Let's begin with the surface our binder covers. It belongs to a bacterial DinB-like domain-containing protein, and it is mostly helical, mixing aromatic, aliphatic and polar side chains, with a loop alongside. Against it we set a helical minibinder of 81 residues. Every structure and binding outcome you will meet is a computed prediction, with no measurement behind it.

Here is the target: MSTSAFLKNQLDTVGKQLQSVFNEFPDGKWDEKATPVSFSAAETAEHLAECYQAFLVHAEGNDYEWGTYQIEDKSPENLVKTMFDQRSKAAAVAASSDDPKIHNFATDYILLHDAYHVGQIVTLRLTIGDFDPYSLYR

And here is the starting binder: SSEEIDFELLSKLYIILAQLQGQVEDLIYYSGSGSGEYSKILEEVFKLQKKVIKILRNDDDDDDVEEIEEEVIEIMKRVRF

Modelled complex:
Amino acid sequence: MSTSAFLKNQLDTVGKQLQSVFNEFPDGKWDEKATPVSFSAAETAEHLAECYQAFLVHAEGNDYEWGTYQIEDKSPENLVKTMFDQRSKAAAVAASSDDPKIHNFATDYILLHDAYHVGQIVTLRLTIGDFDPYSLYR
Amino acid sequence: SSEEIDFELLSKLYIILAQLQGQVEDLIYYSGSGSGEYSKILEEVFKLQKKVIKILRNDDDDDDVEEIEEEVIEIMKRVRF
């Protein structure tokens, strides 16, 4: 199995899980936080969108400056759409590359980082009481 | 029966361990100063992450991926509300 094929399988797995934790997210709860130091679901979507932009900039051989990626329409629908649009671009670059540096960037900025935030949103939705966490592993 | 490492399962377990880390770190904060059980779980998550990395880097490692899977499932049961 090639490294690119392995990475693509991992990115697809986490991508489905990311979609699952945002699916049918309760209206009126987008700004709730599981803890005072945690991101809300809206903040998470915006944060992930910026991480995918950071990956794309690094994949082009450039340095990324945090805070320079701004999403004007902060509606939850637009934040989630923008996040997944950016993720789709980032995953395509990662899966089509044979450069180990790009694979390392994708592991850090997309794969493991997505997984971490999926876990945080699971915790948030368990606090709300509307989510079955075992659905991610079926 | 070959002793081929199931890299697909190993990959899924590594993703789940990252998810558990995010979940448990929030549970530690949510529970406040009385969160000793969740801190223990986080230590177990870190140990399992190290085992997975060791297998990925060392082909002659004897660590059992199915045993790691069983431990991950037990942690998942312990972290539900």

Each trial mutates the best design so far, the incumbent, and is judged against it.

## Trial 1: position 30

We start with p.Tyr30Leu, in the binder's first helix. The starting design cannot be placed reliably on the target, so we have no contacts for the tyrosine. The mutation is predicted to make a tighter binder, and we keep it. A credible complex appears, with Leu30 against the target's loop residue Thr35. Perhaps a compact, branched side chain fits there more easily than a ring.

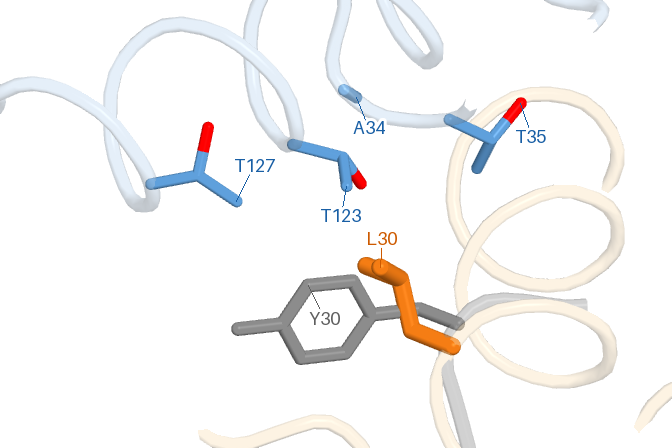
Here is p.Tyr30Leu with target Ala34, Thr35, Thr123 and Thr127; in the close-ups, old side chains are gray, new ones orange and target residues blue. Throughout, dashed lines are the polar contacts of just the one model drawn; the description keeps to bonds found in a majority of the models.

## Trial 2: positions 18 and 30

Next we pair p.Ala18Met with p.Leu30Phe. Binder Ala18 rests on target Ala115, and Leu30 on Thr35. After these mutations, the binder is predicted to bind more loosely, so the incumbent stays. The placement becomes uncertain again. Either larger side chain could crowd the interface, and we cannot say which.

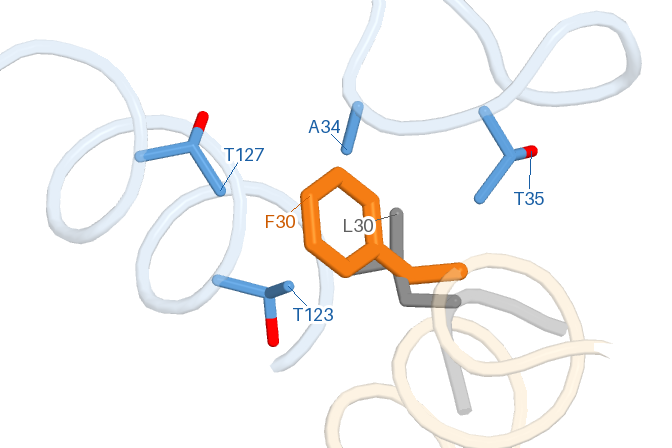
This shows p.Leu30Phe with target Ala34, Thr35, Thr123 and Thr127.

## Trial 3: position 23

Now take p.Gln23His, midway along the first helix. The glutamine lies against target Gly119 and Val122, with a backbone hydrogen bond to Thr123. With histidine, the predicted complex seems more tightly bound, and the mutation carries forward. His23 covers Gly119 and Thr123 and hydrogen-bonds to the threonine, while binder Phe81 also reaches Gly119. A flat, polar ring plausibly suits the opening a glycine leaves beside a hydroxyl.

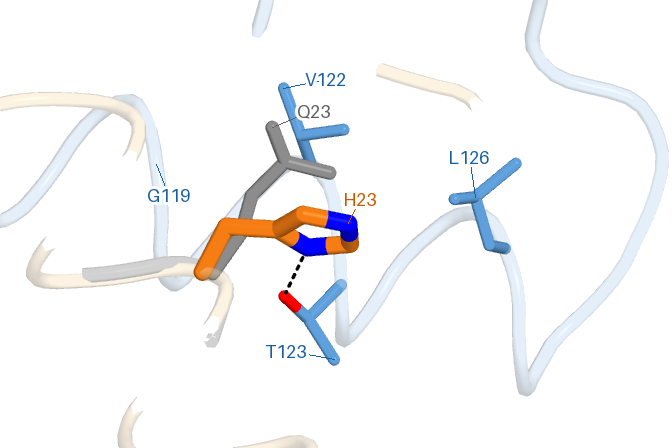
We see p.Gln23His with target Gly119, Val122, Thr123 and Leu126.

## Trial 4: position 11

Earlier in that helix comes p.Ser11Asn. The serine touches target Phe6 and Gln10 and hydrogen-bonds to the latter. The variant is predicted to bind less tightly than the incumbent, and we drop it. Asparagine makes the same contacts, so they offer no explanation; space may simply be short here.

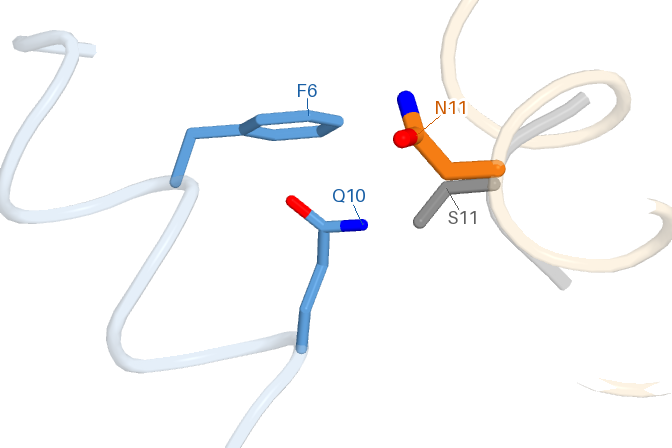
Here p.Ser11Asn appears with target Phe6 and Gln10.

## Trial 5: position 21

Consider p.Gln21Arg, where the binder's glutamine leans on target Tyr116. The computed verdict is reduced binding, so glutamine stays. Arginine still meets Tyr116, leaving the cause unclear. Arginine often pairs well with aromatic rings, but that brings no apparent benefit here.

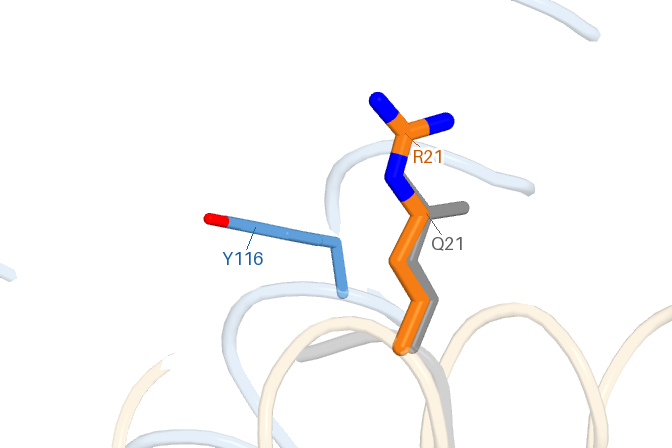
This is p.Gln21Arg beside target Tyr116.

## Trial 6: position 81

At the binder's very end we try p.Phe81Ala. The phenylalanine nestles among target Gly119, Val122, Leu136 and Tyr137. The mutation is expected to make a far looser binder, and it is discarded. Alanine holds no lasting contact, though binder Arg80 now reaches Tyr134. The natural inference is that this hydrophobic patch needs a large side chain to cover it.

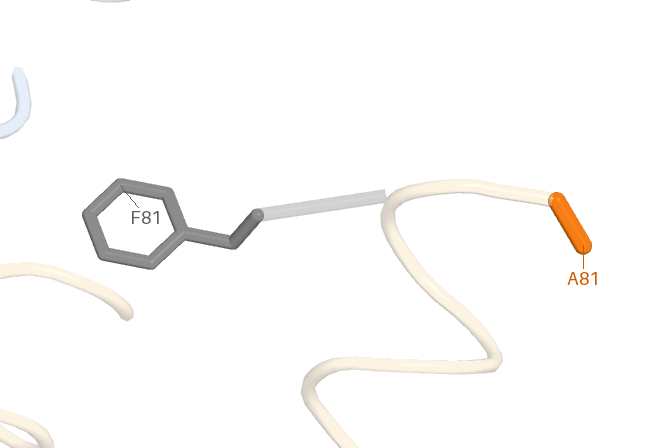
For p.Phe81Ala, the old binder is laid onto the new pose, with no target residue near enough to draw.

## Trial 7: position 40

In the second helix, p.Lys40Glu reverses the charge of a residue with no persistent target contact. Afterward, the binder is expected to bind as before, and we retain lysine. Glutamate finds no partner either, which presumably explains the indifference.

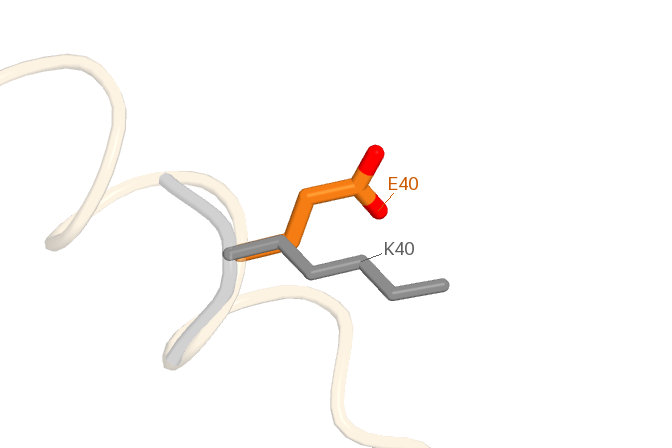
This shows p.Lys40Glu, with no target residue in drawing range.

## Trial 8: position 80

Back at the tail, we make p.Arg80Phe. The arginine only grazes target Leu126 and Pro133. With phenylalanine, the modelled complex seems far more tightly bound, and we have a new incumbent. Phe80 settles among Val122, Pro133, Tyr134 and Tyr137. Binder Met76 gains Tyr134, while Phe81 leaves Gly119, Val122 and Tyr137 for Leu126. An aromatic ring probably buries this nonpolar surface better than a flexible, charged chain can.

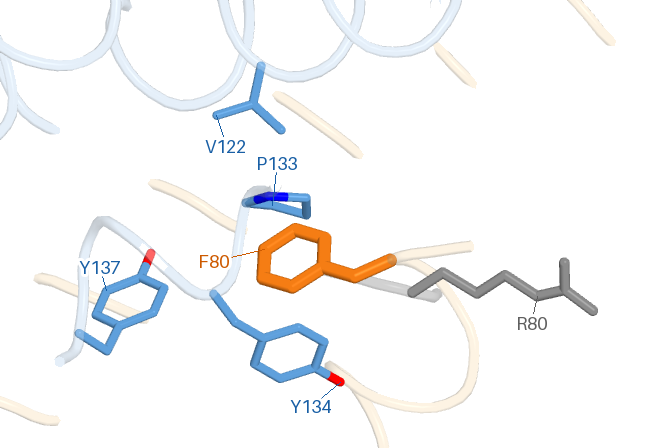
We see p.Arg80Phe with target Val122, Pro133, Tyr134 and Tyr137.

## Trial 9: positions 8 and 19

Here p.Glu8Leu arrives with p.Gln19Asn. Binder Glu8 has no regular partner, while Gln19 hydrogen-bonds to target Gln17 and Tyr137 and lies against Ala115, Val118 and Tyr137. The variant is predicted to bind more tightly than the incumbent, and both mutations stay. Leu8 meets Phe6. Asn19 gives up the packing, keeps the hydrogen bonds and adds one to the backbone of Ala115. The gain could come from hydrophobic contact, a better placed amide, or both.

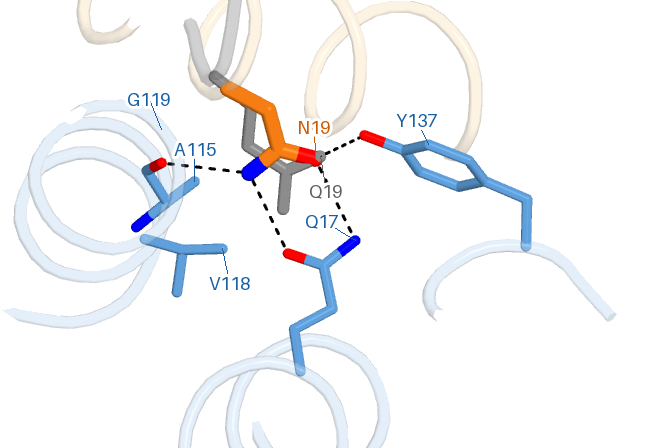
Here is p.Gln19Asn with target Gln17, Ala115, Val118, Gly119 and Tyr137.

## Trial 10: position 29

Next is p.Tyr29Ile. This tyrosine spreads across the target's loop at Thr35, Pro36 and Val37. The computed verdict is essentially unchanged binding, so the incumbent holds. Isoleucine loses Pro36 and binder Leu30 slips off Thr35, but His23 gains Val122 and Asp26 gains Gln120. These shifts may roughly cancel.

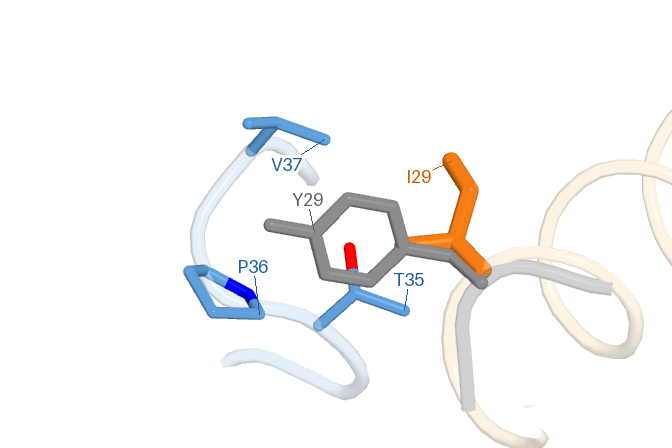
This is p.Tyr29Ile with target Thr35, Pro36 and Val37.

## Trial 11: positions 14 and 16

We combine p.Tyr14Glu and p.Ile16Leu. Binder Tyr14 contacts target Leu112, and Ile16 contacts Tyr137. The pair is predicted to make the binder neither tighter nor looser, and is not adopted. Both contacts survive. Binder Glu14, Ser11 and Arg57 form hydrogen bonds to Gln10, and Ile15 touches it, while Leu8 loses Phe6. New hydrogen bonds need not pay, perhaps because they replace bonds to water.

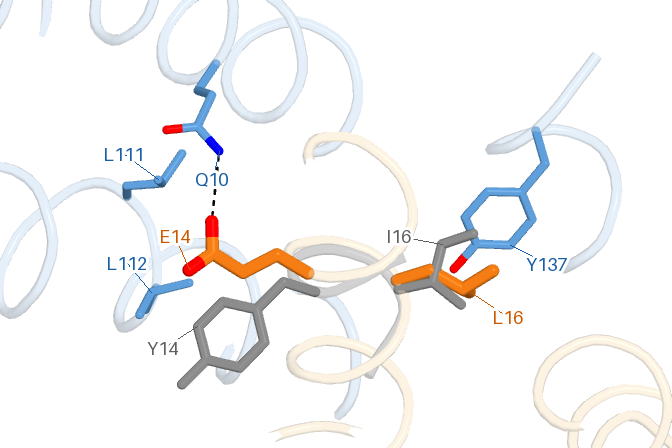
Here p.Tyr14Glu and p.Ile16Leu appear with target Gln10, Leu111, Leu112 and Tyr137.

## Trial 12: positions 29 and 30

Now p.Tyr29Trp joins p.Leu30Phe. The tyrosine spans target Thr35, Pro36 and Val37, and the leucine adjoins Thr35. After these mutations, the binder is expected to bind far more loosely, and we reject them. Trp29 misses Pro36, and Phe30 merely brushes Ala34 and Thr35. Binder Asp26 trades Thr35 for Gln120, and Phe80 picks up Val122. Bulk may fit this loop poorly. Phe30 has now featured in two predicted setbacks, though never alone.

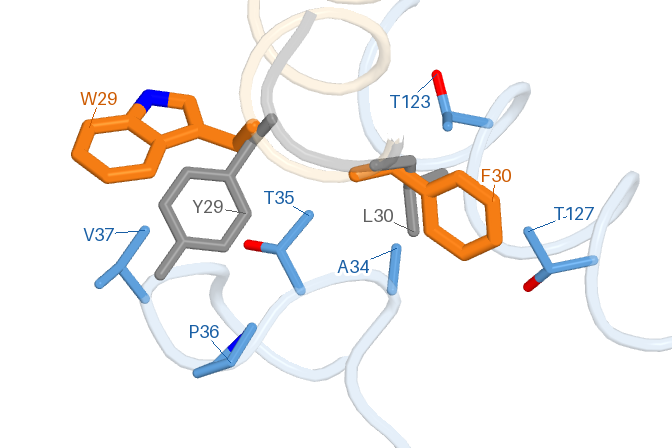
We see p.Tyr29Trp and p.Leu30Phe with target Ala34 to Val37, Thr123 and Thr127.

## Trial 13: positions 10 and 11

This trial pairs p.Leu10Ala with p.Ser11Gly. Binder Leu10 has no stable hold on the target, and Ser11 sits against Phe6. With both mutations, the predicted complex seems more tightly bound, and it becomes the incumbent. Ala10 still has no partner, but the backbone of Gly11 hydrogen-bonds to Gln10. Binder Leu8 gains Met1, Ile15 gains Gln10, and Leu56 gains Phe6. Smaller residues may allow a closer approach, consistent with the asparagine result, though neither mutation is tested separately.

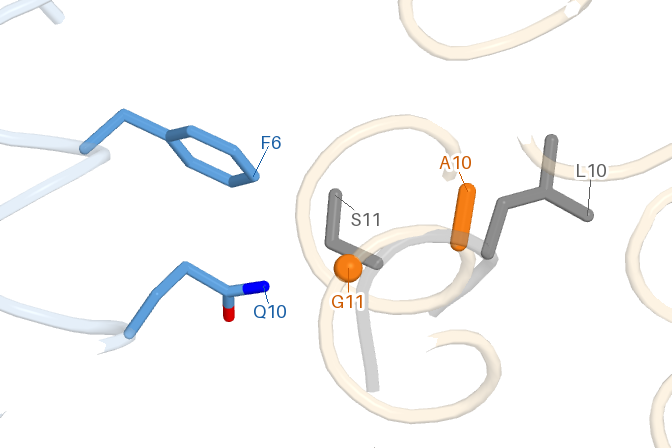
This shows p.Ser11Gly and p.Leu10Ala with target Phe6 and Gln10.

## Trial 14: position 12

Next door we try p.Lys12Met, where the lysine just skims target Gln10. The variant is predicted to bind far less tightly than the incumbent, so lysine remains. The binder no longer has a dependable placement. So faint a contact cannot explain this; the charge may matter in a way we cannot see.

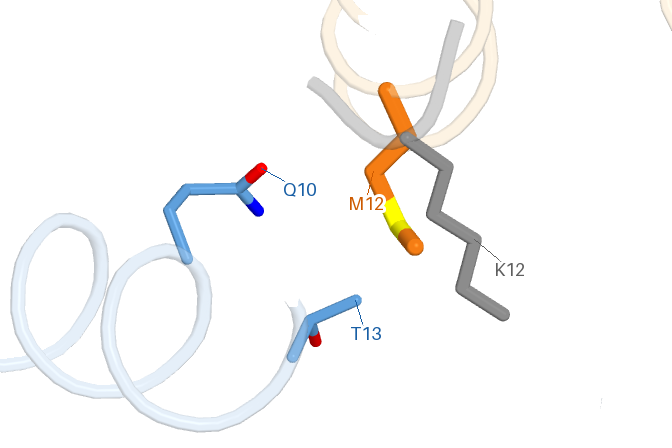
Here is p.Lys12Met with target Gln10 and Thr13.

## Trial 15: position 4

Near the binder's beginning, p.Glu4Asp shortens a side chain that scarcely reaches target Met1. The computed verdict is about the same binding, and we keep glutamate. Aspartate is just as peripheral and carries the same charge, so there is probably little to gain or lose.

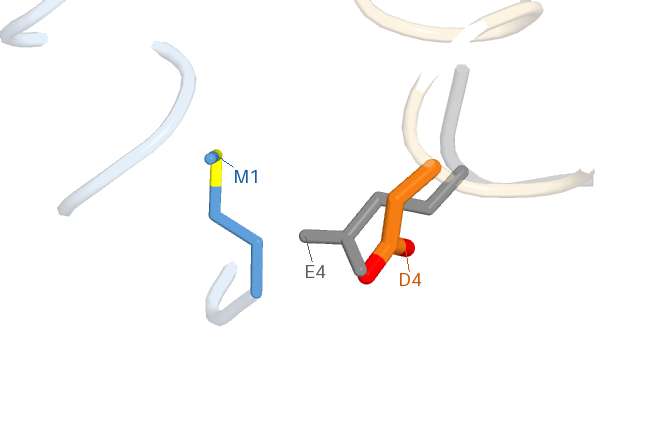
This is p.Glu4Asp beside target Met1.

## Trial 16: positions 25 and 29

We now couple p.Glu25Asp with p.Tyr29Ile. Binder Glu25 lies against target Tyr116 and hydrogen-bonds to it; Tyr29 covers Thr35, Pro36 and Val37. Together the mutations are expected to make the binder no tighter and no looser, and the incumbent stands. Asp25 preserves both interactions, Ile29 retains only Thr35, and binder Asp26 gains packing and a hydrogen bond with Gln120. Since isoleucine was neutral alone, either acid seems adequate for the tyrosine's hydroxyl.

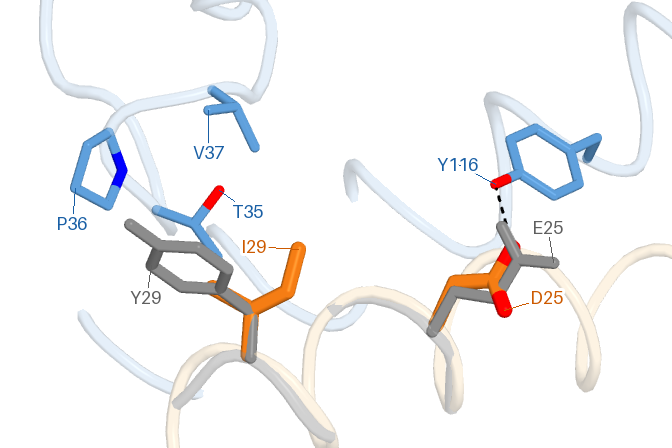
We see p.Tyr29Ile and p.Glu25Asp with target Thr35, Pro36, Val37 and Tyr116.

## Trial 17: position 77

In the third helix, p.Lys77Arg replaces a lysine at the fringe of target Tyr134. After the mutation, the binder is predicted to bind as before, and we leave it behind. Arginine keeps the charge and the glancing contact, so the target presumably notices little.

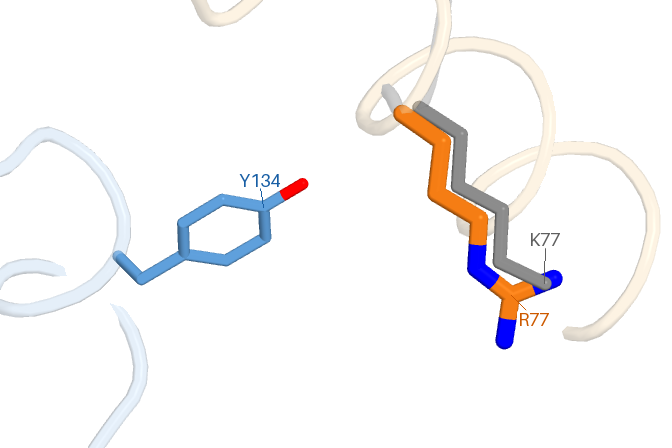
Here p.Lys77Arg appears with target Tyr134.

## Trial 18: position 76

Beside it comes p.Met76Glu. The methionine lies along target Tyr134 and Tyr137. With glutamate, the modelled complex seems far more loosely bound, so methionine stays. Glu76 hardly reaches Tyr137, and the losses spread: binder Phe80 leaves Tyr134, Phe81 leaves Leu126, and Asn19 loses its hydrogen bond to Tyr137. A carboxylate is costly to bury, and probably unsettles this hydrophobic cluster.

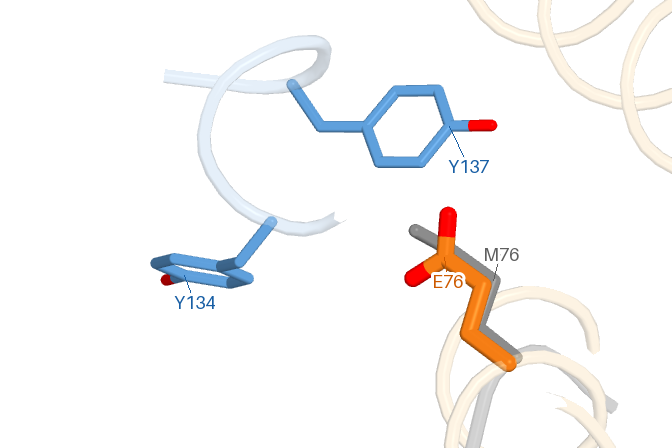
This shows p.Met76Glu with target Tyr134 and Tyr137.

## Trial 19: position 58

In the loop after the binder's second helix, p.Asn58Gly removes a side chain with no sustained target contact. The variant is predicted to bind about as tightly as the incumbent, and is not taken up. Glycine also makes no lasting contact, so this loop position seems to matter little.

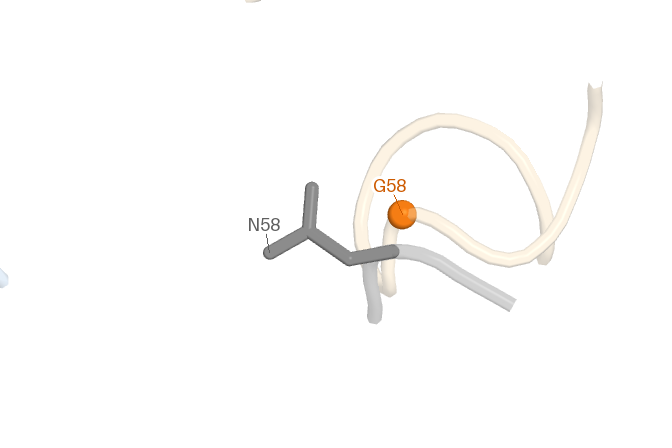
Here is p.Asn58Gly, with no target residue close enough to show.

## Reading the interface

The best design overall is the one from trial 13: SSEEIDFLLAGKLYIILANLQGHVEDLIYLSGSGSGEYSKILEEVFKLQKKVIKILRNDDDDDDVEEIEEEVIEIMKRVFF

It carries p.Glu8Leu, p.Leu10Ala, p.Ser11Gly, p.Gln19Asn, p.Gln23His, p.Tyr30Leu and p.Arg80Phe. Its interface is modelled with confidence, and it is predicted to bind far better than the starting design.

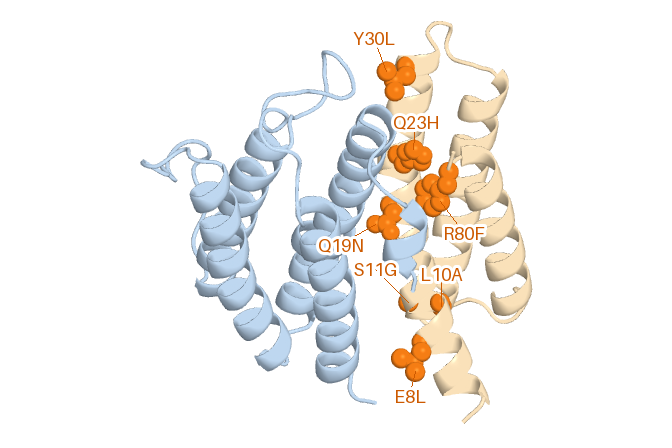
The whole final complex shows the target in pale blue, the binder in pale orange, and side chains that differ from the start as orange spheres.

So what does this target want? Above all, the predictions favor large nonpolar side chains over its Leu126, Pro133, Tyr134 and Tyr137, supplied by binder Met76, Phe80 and Phe81. Along the binder's first helix, they favor well placed polar groups: Asn19 toward target Gln17, Ala115 and Tyr137, His23 over Gly119 and Thr123, and an acid at 25 and glutamine at 21 against Tyr116. Near target Phe6 and Gln10, they favor leucine at 8 and small residues at 10 and 11, although these, like Asn19, arrived in pairs. At the Thr35 loop, they favor leucine at 30 and accept tyrosine or isoleucine at 29.

The predictions argue against charge at 76 or 80, alanine at 81, methionine at 12, asparagine at 11 and arginine at 21, and against enlarging 30 together with 18 or 29. The mutations tried at 4, 40, 58 and 77 make little difference, so the predictions favor spending your effort on the first helix and the hydrophobic cluster at the tail.